The starting design is a 71-residue minibinder that lays two helices and the loop between them against its target, a peptidase M24 domain-containing protein from the Parcubacteria group. The target sequence may cover just one domain.

Target: MPFYALPVIQELRAVKSAREVAFIVRAQRTNEMVLNEVVRKLKLGVSEIQLARFIVARFKHYGVKALAFEPIVAFGKGSADIHHWATKARLKKNQVVMFDFGCTVNNFCSDMTRTFWFGEPTKKFKRVYGAVLTAQKKALKLLISGEKRADKIDISARKFLHKKFGKSKFTHGLGHGIGTAIHEWPNFKPASTDILPVGCVMTVEPGVYLPGWGGVRIEDLVLVKSHGIRNLTCVPKDINSVVI

Starting design: MSKEAREFSFVLMEEFQRQIALSGIDKTGRFREVFARVAESQGISLESLLRELQRERPDITEEDVDALLRE

Backbone model:
Amino acid sequence: MPFYALPVIQELRAVKSAREVAFIVRAQRTNEMVLNEVVRKLKLGVSEIQLARFIVARFKHYGVKALAFEPIVAFGKGSADIHHWATKARLKKNQVVMFDFGCTVNNFCSDMTRTFWFGEPTKKFKRVYGAVLTAQKKALKLLISGEKRADKIDISARKFLHKKFGKSKFTHGLGHGIGTAIHEWPNFKPASTDILPVGCVMTVEPGVYLPGWGGVRIEDLVLVKSHGIRNLTCVPKDINSVVI
Amino acid sequence: MSKEAREFSFVLMEEFQRQIALSGIDKTGRFREVFARVAESQGISLESLLRELQRERPDITEEDVDALLRE
Repeated sequence: MPFYALPVIQELRAVKSAREVAFIVRAQRTNEMVLNEVVRKLKLGVSEIQLARFIVARFKHYGVKALAFEPIVAFGKGSADIHHWATKARLKKNQVVMFDFGCTVNNFCSDMTRTFWFGEPTKKFKRVYGAVLTAQKKALKLLISGEKRADKIDISARKFLHKKFGKSKFTHGLGHGIGTAIHEWPNFKPASTDILPVGCVMTVEPGVYLPGWGGVRIEDLVLVKSHGIRNLTCVPKDINSVVI
Repeated sequence: MSKEAREFSFVLMEEFQRQIALSGIDKTGRFREVFARVAESQGISLESLLRELQRERPDITEEDVDALLRE
């Protein structure tokens, strides 16, 4: 047996116990409560920074000791930047609102992205959102069927979105492992050789980013099981649920 | 045991102790399997391997060793 420490340590971290899954689920439920609260704060003129501070304050209120990463709050054209920092930009009617944030419970991370439309949804929003949701469903269907090859899962979503919007419009990986680190092995990315171990928790987060307009990303956490998956995310994502 | 096996065993023990501190004892069996494969590769018993590590690192407790030896 080869004594390569890194691959063995990665797998030992990736395979979650029932207790570790419970910590991730509790973090995810707290994340969902904060998401619901911040969505209720959407009104004309609220700034990205105001909402980011509100998110942090609500996590503190629930006793969260540390966030998993800096919250992403992105309005309109700002949501086309995958690495968007919250700015003084203020919410206008008829634009995308993207939230991406996570917290920790007992050192285990949550991670969640939801994209909303504030106002009357345009045909363009319905088309882009519908495509991203369809891409996510394609990846989830493979996971449900028992597919464990990370590259096959990634390409199922990527090929669909690249055909519709072009390669430059979805350049990040489809998802990653999560545990006490926000990013862990395995990784959903092109040319990955990763095989998902039973018991790992993965993000599934396709996105489309259109400079000059905005972006859409929809992210769930899933637990990989022997037979199928358990989706650990309970926030609605049908298009009617995301129009505010 | 070889230098490589000893170094790997210490990395494995550090990860075991880290995960026990974070989440408790539910994953001990997976660590035991890996330690047992190392011991087998070196022609020694699992207990002998673990006691050798313990002698070099006083922070490895009897509870750590007992947990890894228990079926």

The binder's first helix runs past target A5, V8, I9 and R13 toward N107 and T180. Its loop sits by target S17 and E20, and its second helix covers target V15, L12, V8 and F3.

Every structure and every change in binding here is computed, not measured. Each step makes one mutation in the best binder so far, called the reference, and compares the two.

## Step 1: L22N

In the L22N variant, the binder's predicted hold on the target is weaker. L22, in the first helix, rests against target N107 and T180, whereas asparagine keeps only T180. Binder R18 also loses its hydrogen bond to T180. New contacts with target Y4 and I9 apparently do not compensate, suggesting that this spot suits a nonpolar side chain.

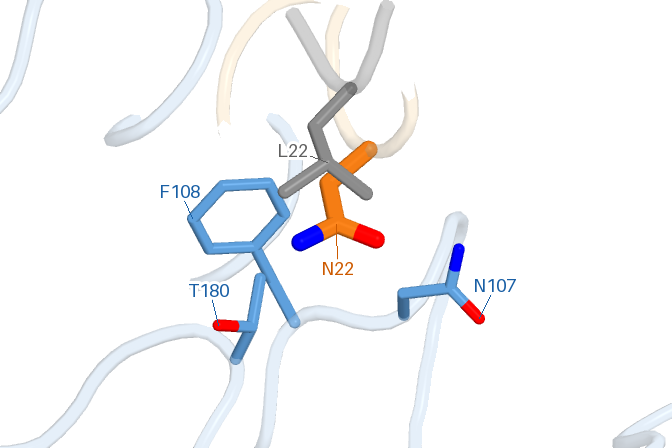
L22N beside target N107, F108 and T180, with the old side chain gray, the new one orange and target residues blue. Only one of the repeated predictions is pictured each time, with dashes for its possible hydrogen bonds; some don't hold up in repeat predictions, and the text doesn't count them.

## Step 2: K27M

K27M seems, in the model, to hurt binding badly. From the loop, K27 hydrogen-bonds to the backbone of target L12 and V15, touches S17 and E20, and forms a salt bridge with E20. Methionine has similar reach but no charged, hydrogen-donating tip, which may be why the variant cannot be placed reliably.

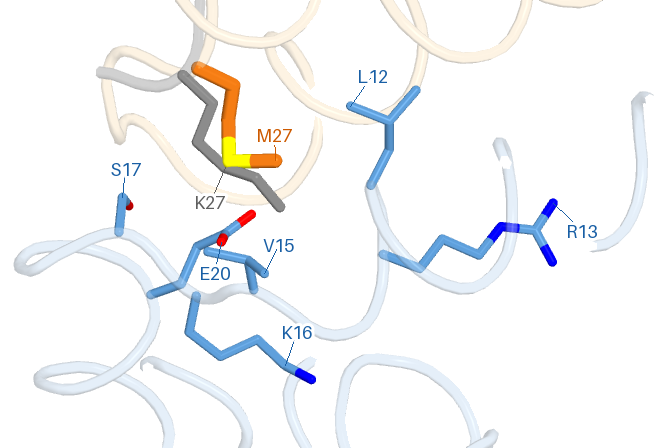
K27M laid onto the reference pose, near target L12, V15, S17 and E20.

## Step 3: V38L

With V38L in place, the binder is predicted to bind about as well as before. V38, in the second helix, touches target F3, while leucine finds no lasting partner. That contact probably contributes little. The reference keeps its valine.

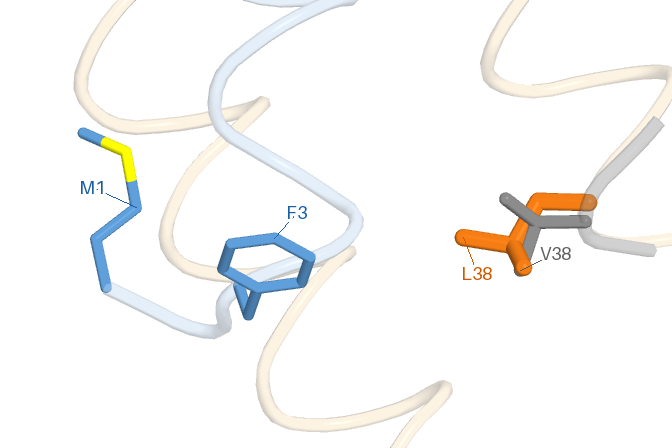
V38L beside target M1 and F3.

## Step 4: L12A

If the binder acquires L12A, the complex is expected to be less stable. Binder L12, in the first helix, only grazes target I9 and L12, and alanine just brushes I9. Other contacts shift: binder F8 trades target A5 for I9, E15 leaves I9, and L22 leaves N107. The leucine may matter mainly by holding its neighbours in position.

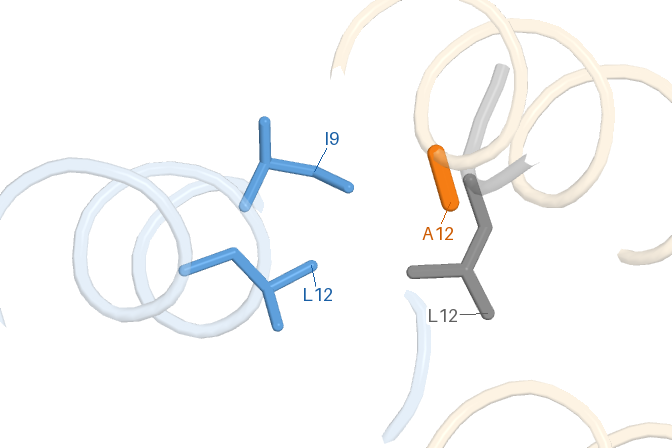
Binder L12A beside target I9 and L12.

## Step 5: L12H

L12H likely makes the binder far looser than the reference. The light contacts with target I9 and L12 give way to an uncertain binding mode. Those contacts alone hardly explain so large an effect, but together with alanine, the polar ring suggests that this position needs both bulk and nonpolar character.

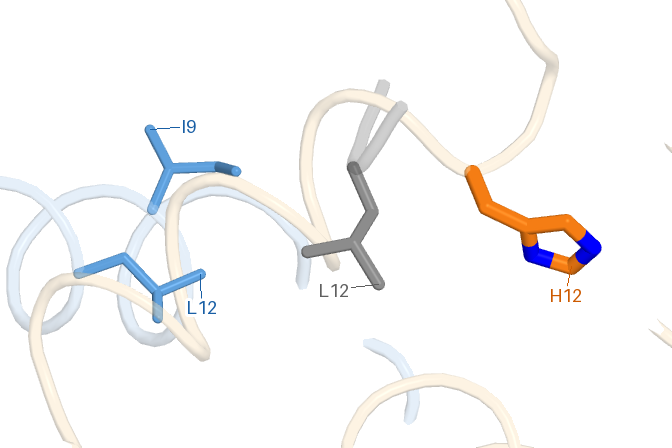
Binder L12H laid onto the reference pose, near target I9 and L12.

## Step 6: R30N

With R30N, predicted affinity falls far below the reference. R30, in the second helix, forms a salt bridge with target E11 and lies against V15. Asparagine is short and neutral, so it plausibly does neither job, and no dependable arrangement of the complex emerges.

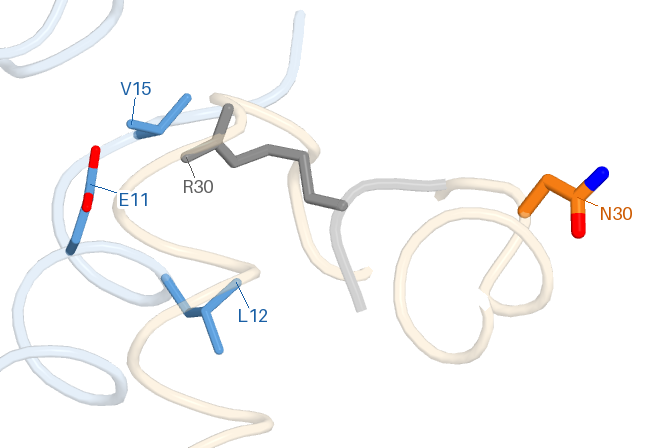
R30N laid onto the reference pose, near target E11, L12 and V15.

## Step 7: F31H

The F31H variant has a weaker computed hold on the target. Both rings sit against target L12 from the second helix, and binder R18 even gains a contact with target R13. The difference may lie in the quality of the packing, since histidine is a smaller, more polar partner for leucine.

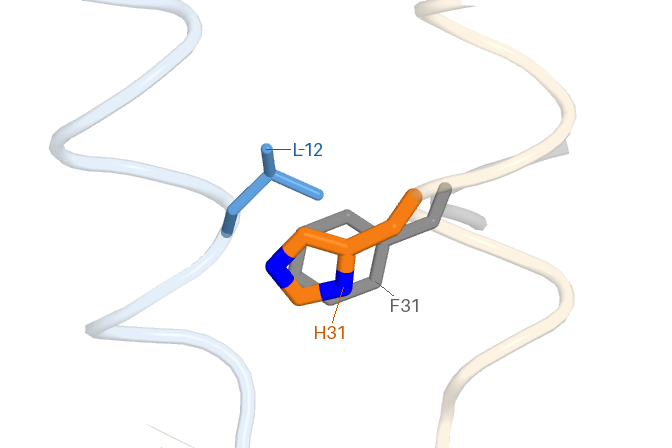
F31H beside target L12.

## Step 8: K27L

K27L appears to damage predicted binding severely. Leucine cannot reproduce lysine's hydrogen bonds to the backbone of target L12 and V15 or its salt bridge with E20, and the binder's placement becomes doubtful. Two nonpolar replacements now point to the importance of the charged amino group.

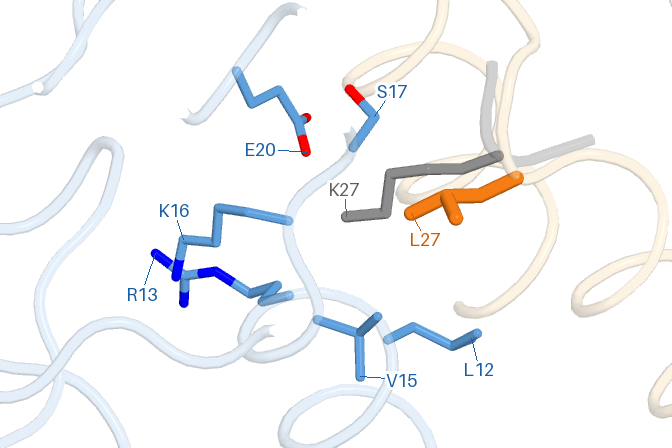
K27L near target L12, V15, S17 and E20.

## Step 9: F8M

With F8M, the binder plausibly binds better, according to the prediction. F8, in the first helix, contacts target F3, A5 and V8. Methionine keeps A5 and exchanges the others for Y4, while binder E7 gains a hydrogen bond to Y4. A flexible side chain may let this end of the helix settle more comfortably than a rigid ring does. F8M is carried forward into the reference.

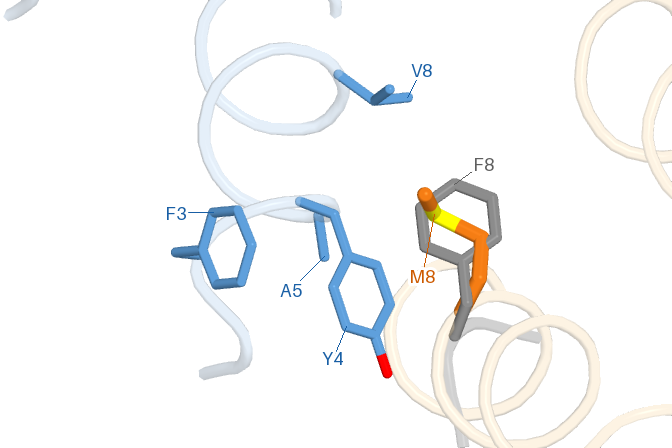
F8M beside target F3, Y4, A5 and V8.

## Step 10: D26E

Adding D26E is expected to make the complex more stable. In the loop, D26 hydrogen-bonds to target S17. Glutamate keeps that bond, nestles against S17 and adds hydrogen bonds to the backbone of A18 and R19. These residues begin a target helix, where exposed backbone NH groups welcome a negative charge, and one extra methylene seems to bring the carboxylate within reach. The reference now carries F8M and D26E.

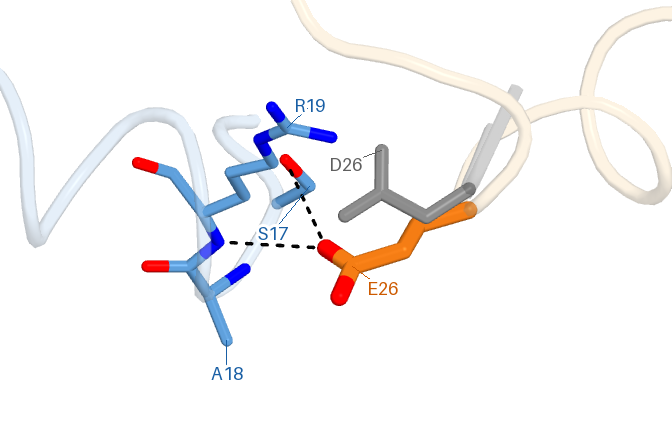
D26E beside target S17, A18 and R19.

## Step 11: E15D

E15D likely leaves the binder much looser than the reference. E15, in the first helix, lies against target I9 and R13 and forms a salt bridge with R13. Aspartate keeps the charge, yet the complex can no longer be modelled convincingly. Its shorter reach, and perhaps its poorer fit in helices, may be responsible.

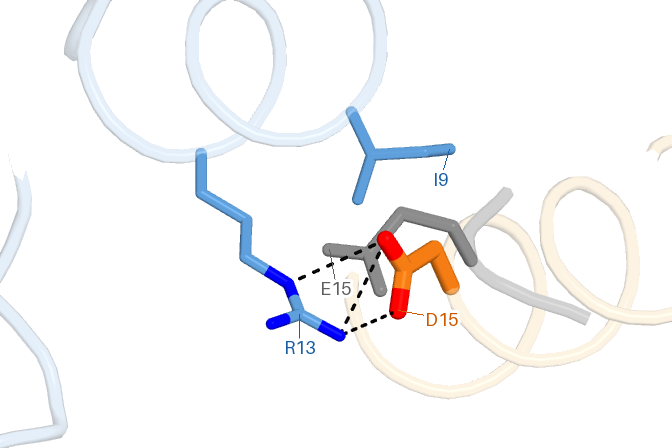
E15D near target I9 and R13.

## Step 12: F31W

F31W sharply lowers predicted affinity. Phenylalanine sits against target L12, but the tryptophan variant finds no trustworthy position on the target. The larger ring may be too big for the space. With histidine also disfavored, both size and polarity seem to matter here.

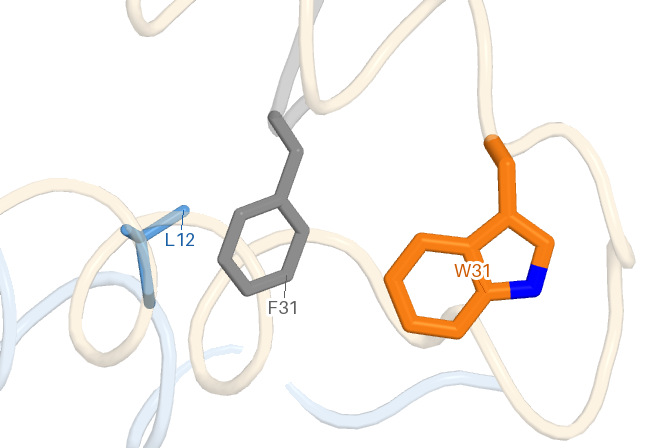
F31W laid onto the reference pose, near target L12.

## Step 13: K27M

When K27M is made in the updated reference, the predicted hold is again far weaker. Lysine still links the backbone of target L12 and V15 with E20, and methionine again leaves the binding mode unresolved. The added hydrogen bonds from neighbouring binder E26 apparently cannot stand in for that network.

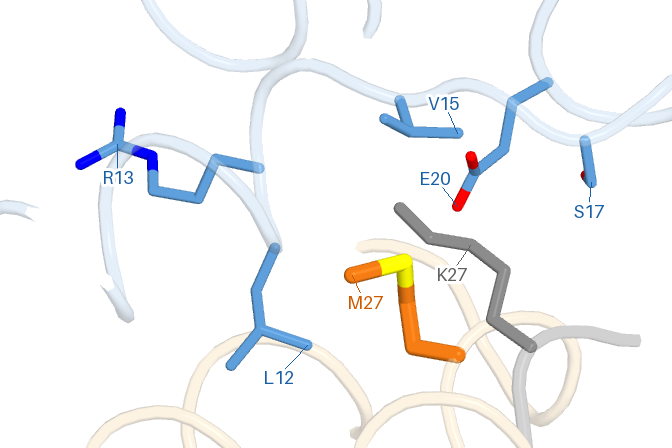
K27M near target L12, V15, S17 and E20.

## Step 14: R18S

R18S seems to hurt the modelled binding. R18, in the first helix, hydrogen-bonds to target T180 while sitting close to the like-charged R13. Serine removes that possible repulsion but keeps no consistent contact with the target. The hydrogen bond may be worth more than the repulsion costs.

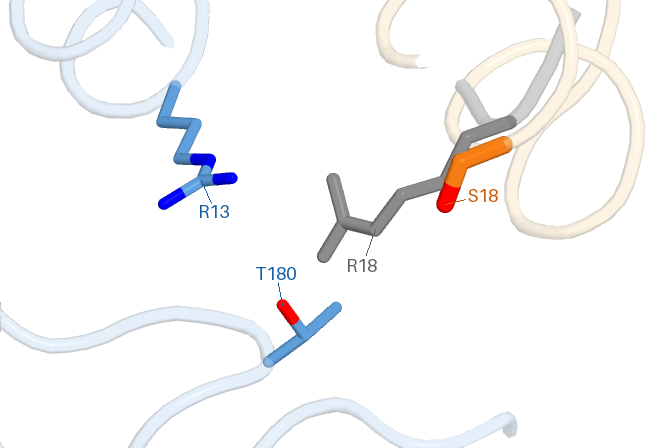
R18S beside target R13 and T180.

## Step 15: R30N

With R30N in the updated reference, the binder is again predicted to bind far worse, and its placement is uncertain. This time R30 only lies against target V15, with no salt bridge to E11. That bridge therefore seems not to be the whole explanation, and arginine's long side chain may matter in itself.

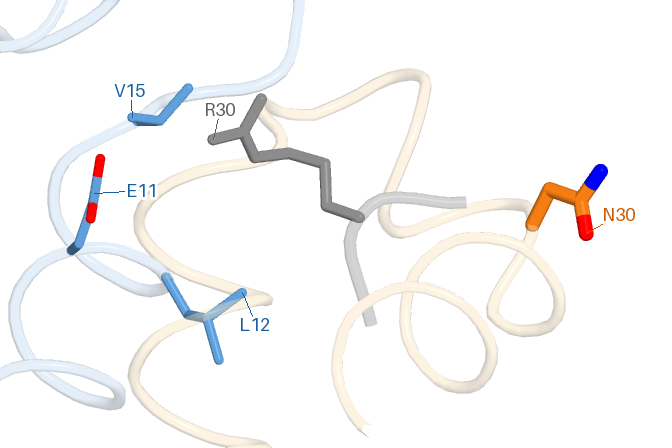
R30N laid onto the reference pose, near target E11, L12 and V15.

## Step 16: E26W

Should the binder acquire E26W, the complex is expected to be much less stable. Tryptophan spreads over target R19, E20 and F23 and has a backbone hydrogen bond with S17, but glutamate's bonds to the A18 and R19 backbone disappear. Binder S23 also loses target E20, and K27 loses S17. Despite new contacts from binder V11 and L22, added bulk seems a poor substitute for well-placed polar bonds.

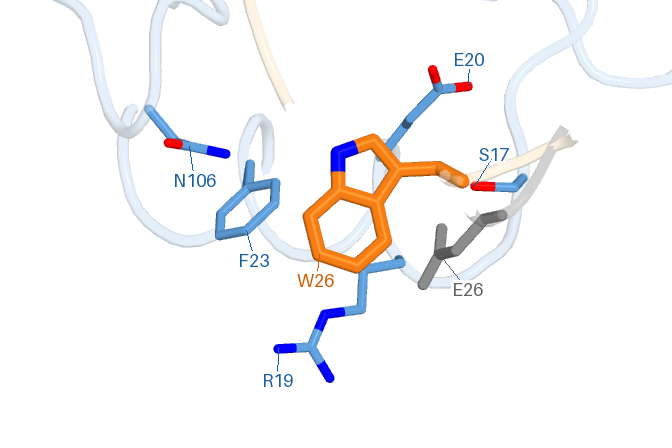
E26W with the old binder laid onto the new pose, near target S17, R19, E20 and F23.

## Step 17: R18E

R18E likely gives a looser binder than the reference. Reversing the charge could in principle attract target R13, but glutamate forms no persistent contact and the bond to T180 is lost. Binder L22 gains a backbone hydrogen bond with target N106, apparently too little to compensate. As with serine, arginine's reach to T180 may be what is missing.

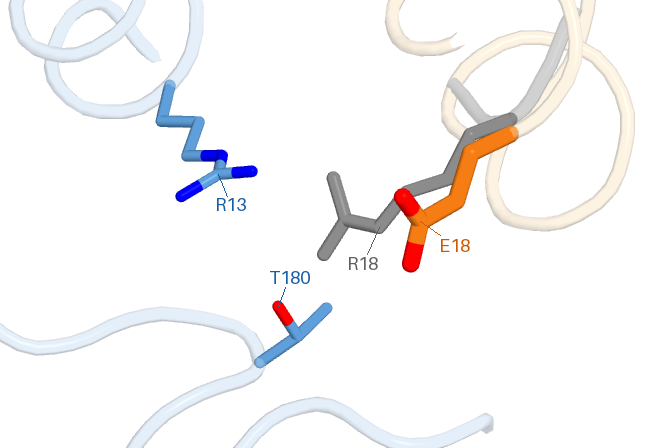
R18E beside target R13 and T180.

## What the target wants

The best design carries F8M and D26E. It is predicted to bind far better than the start, with a confidently modelled interface.

Final design: MSKEAREMSFVLMEEFQRQIALSGIEKTGRFREVFARVAESQGISLESLLRELQRERPDITEEDVDALLRE

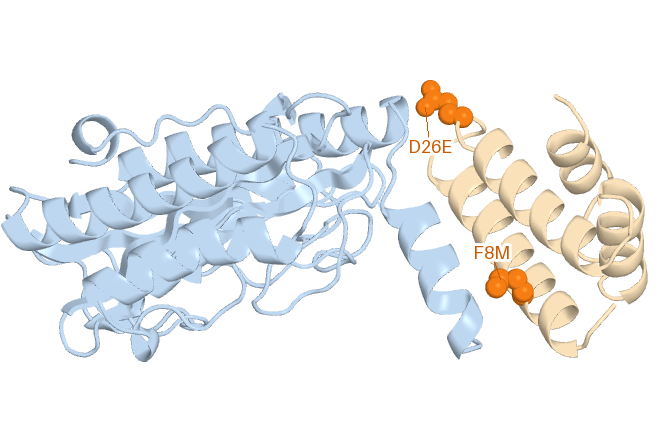
The final complex, with the target pale blue, the binder pale orange and the side chains that differ from the start as orange spheres.

The predictions favor long, charged side chains at the polar sites. Binder E26 reaches target S17 and the backbone of A18 and R19, while K27 joins the backbone of L12 and V15 to E20. Binder E15 pairs with target R13, R18 bonds to T180, and R30 covers V15.

They also favor nonpolar side chains of the right size: binder M8 against target Y4 and A5, L22 against N107 and T180, F31 against L12, and leucine at binder position 12 despite its slight contact. Position 38 accepts valine or leucine about equally.

The changes to avoid, on these predictions, are removing the charge at binder position 27, shortening 12, 15, 18 or 30, making 12, 22 or 31 polar, and placing tryptophan at 26 or 31.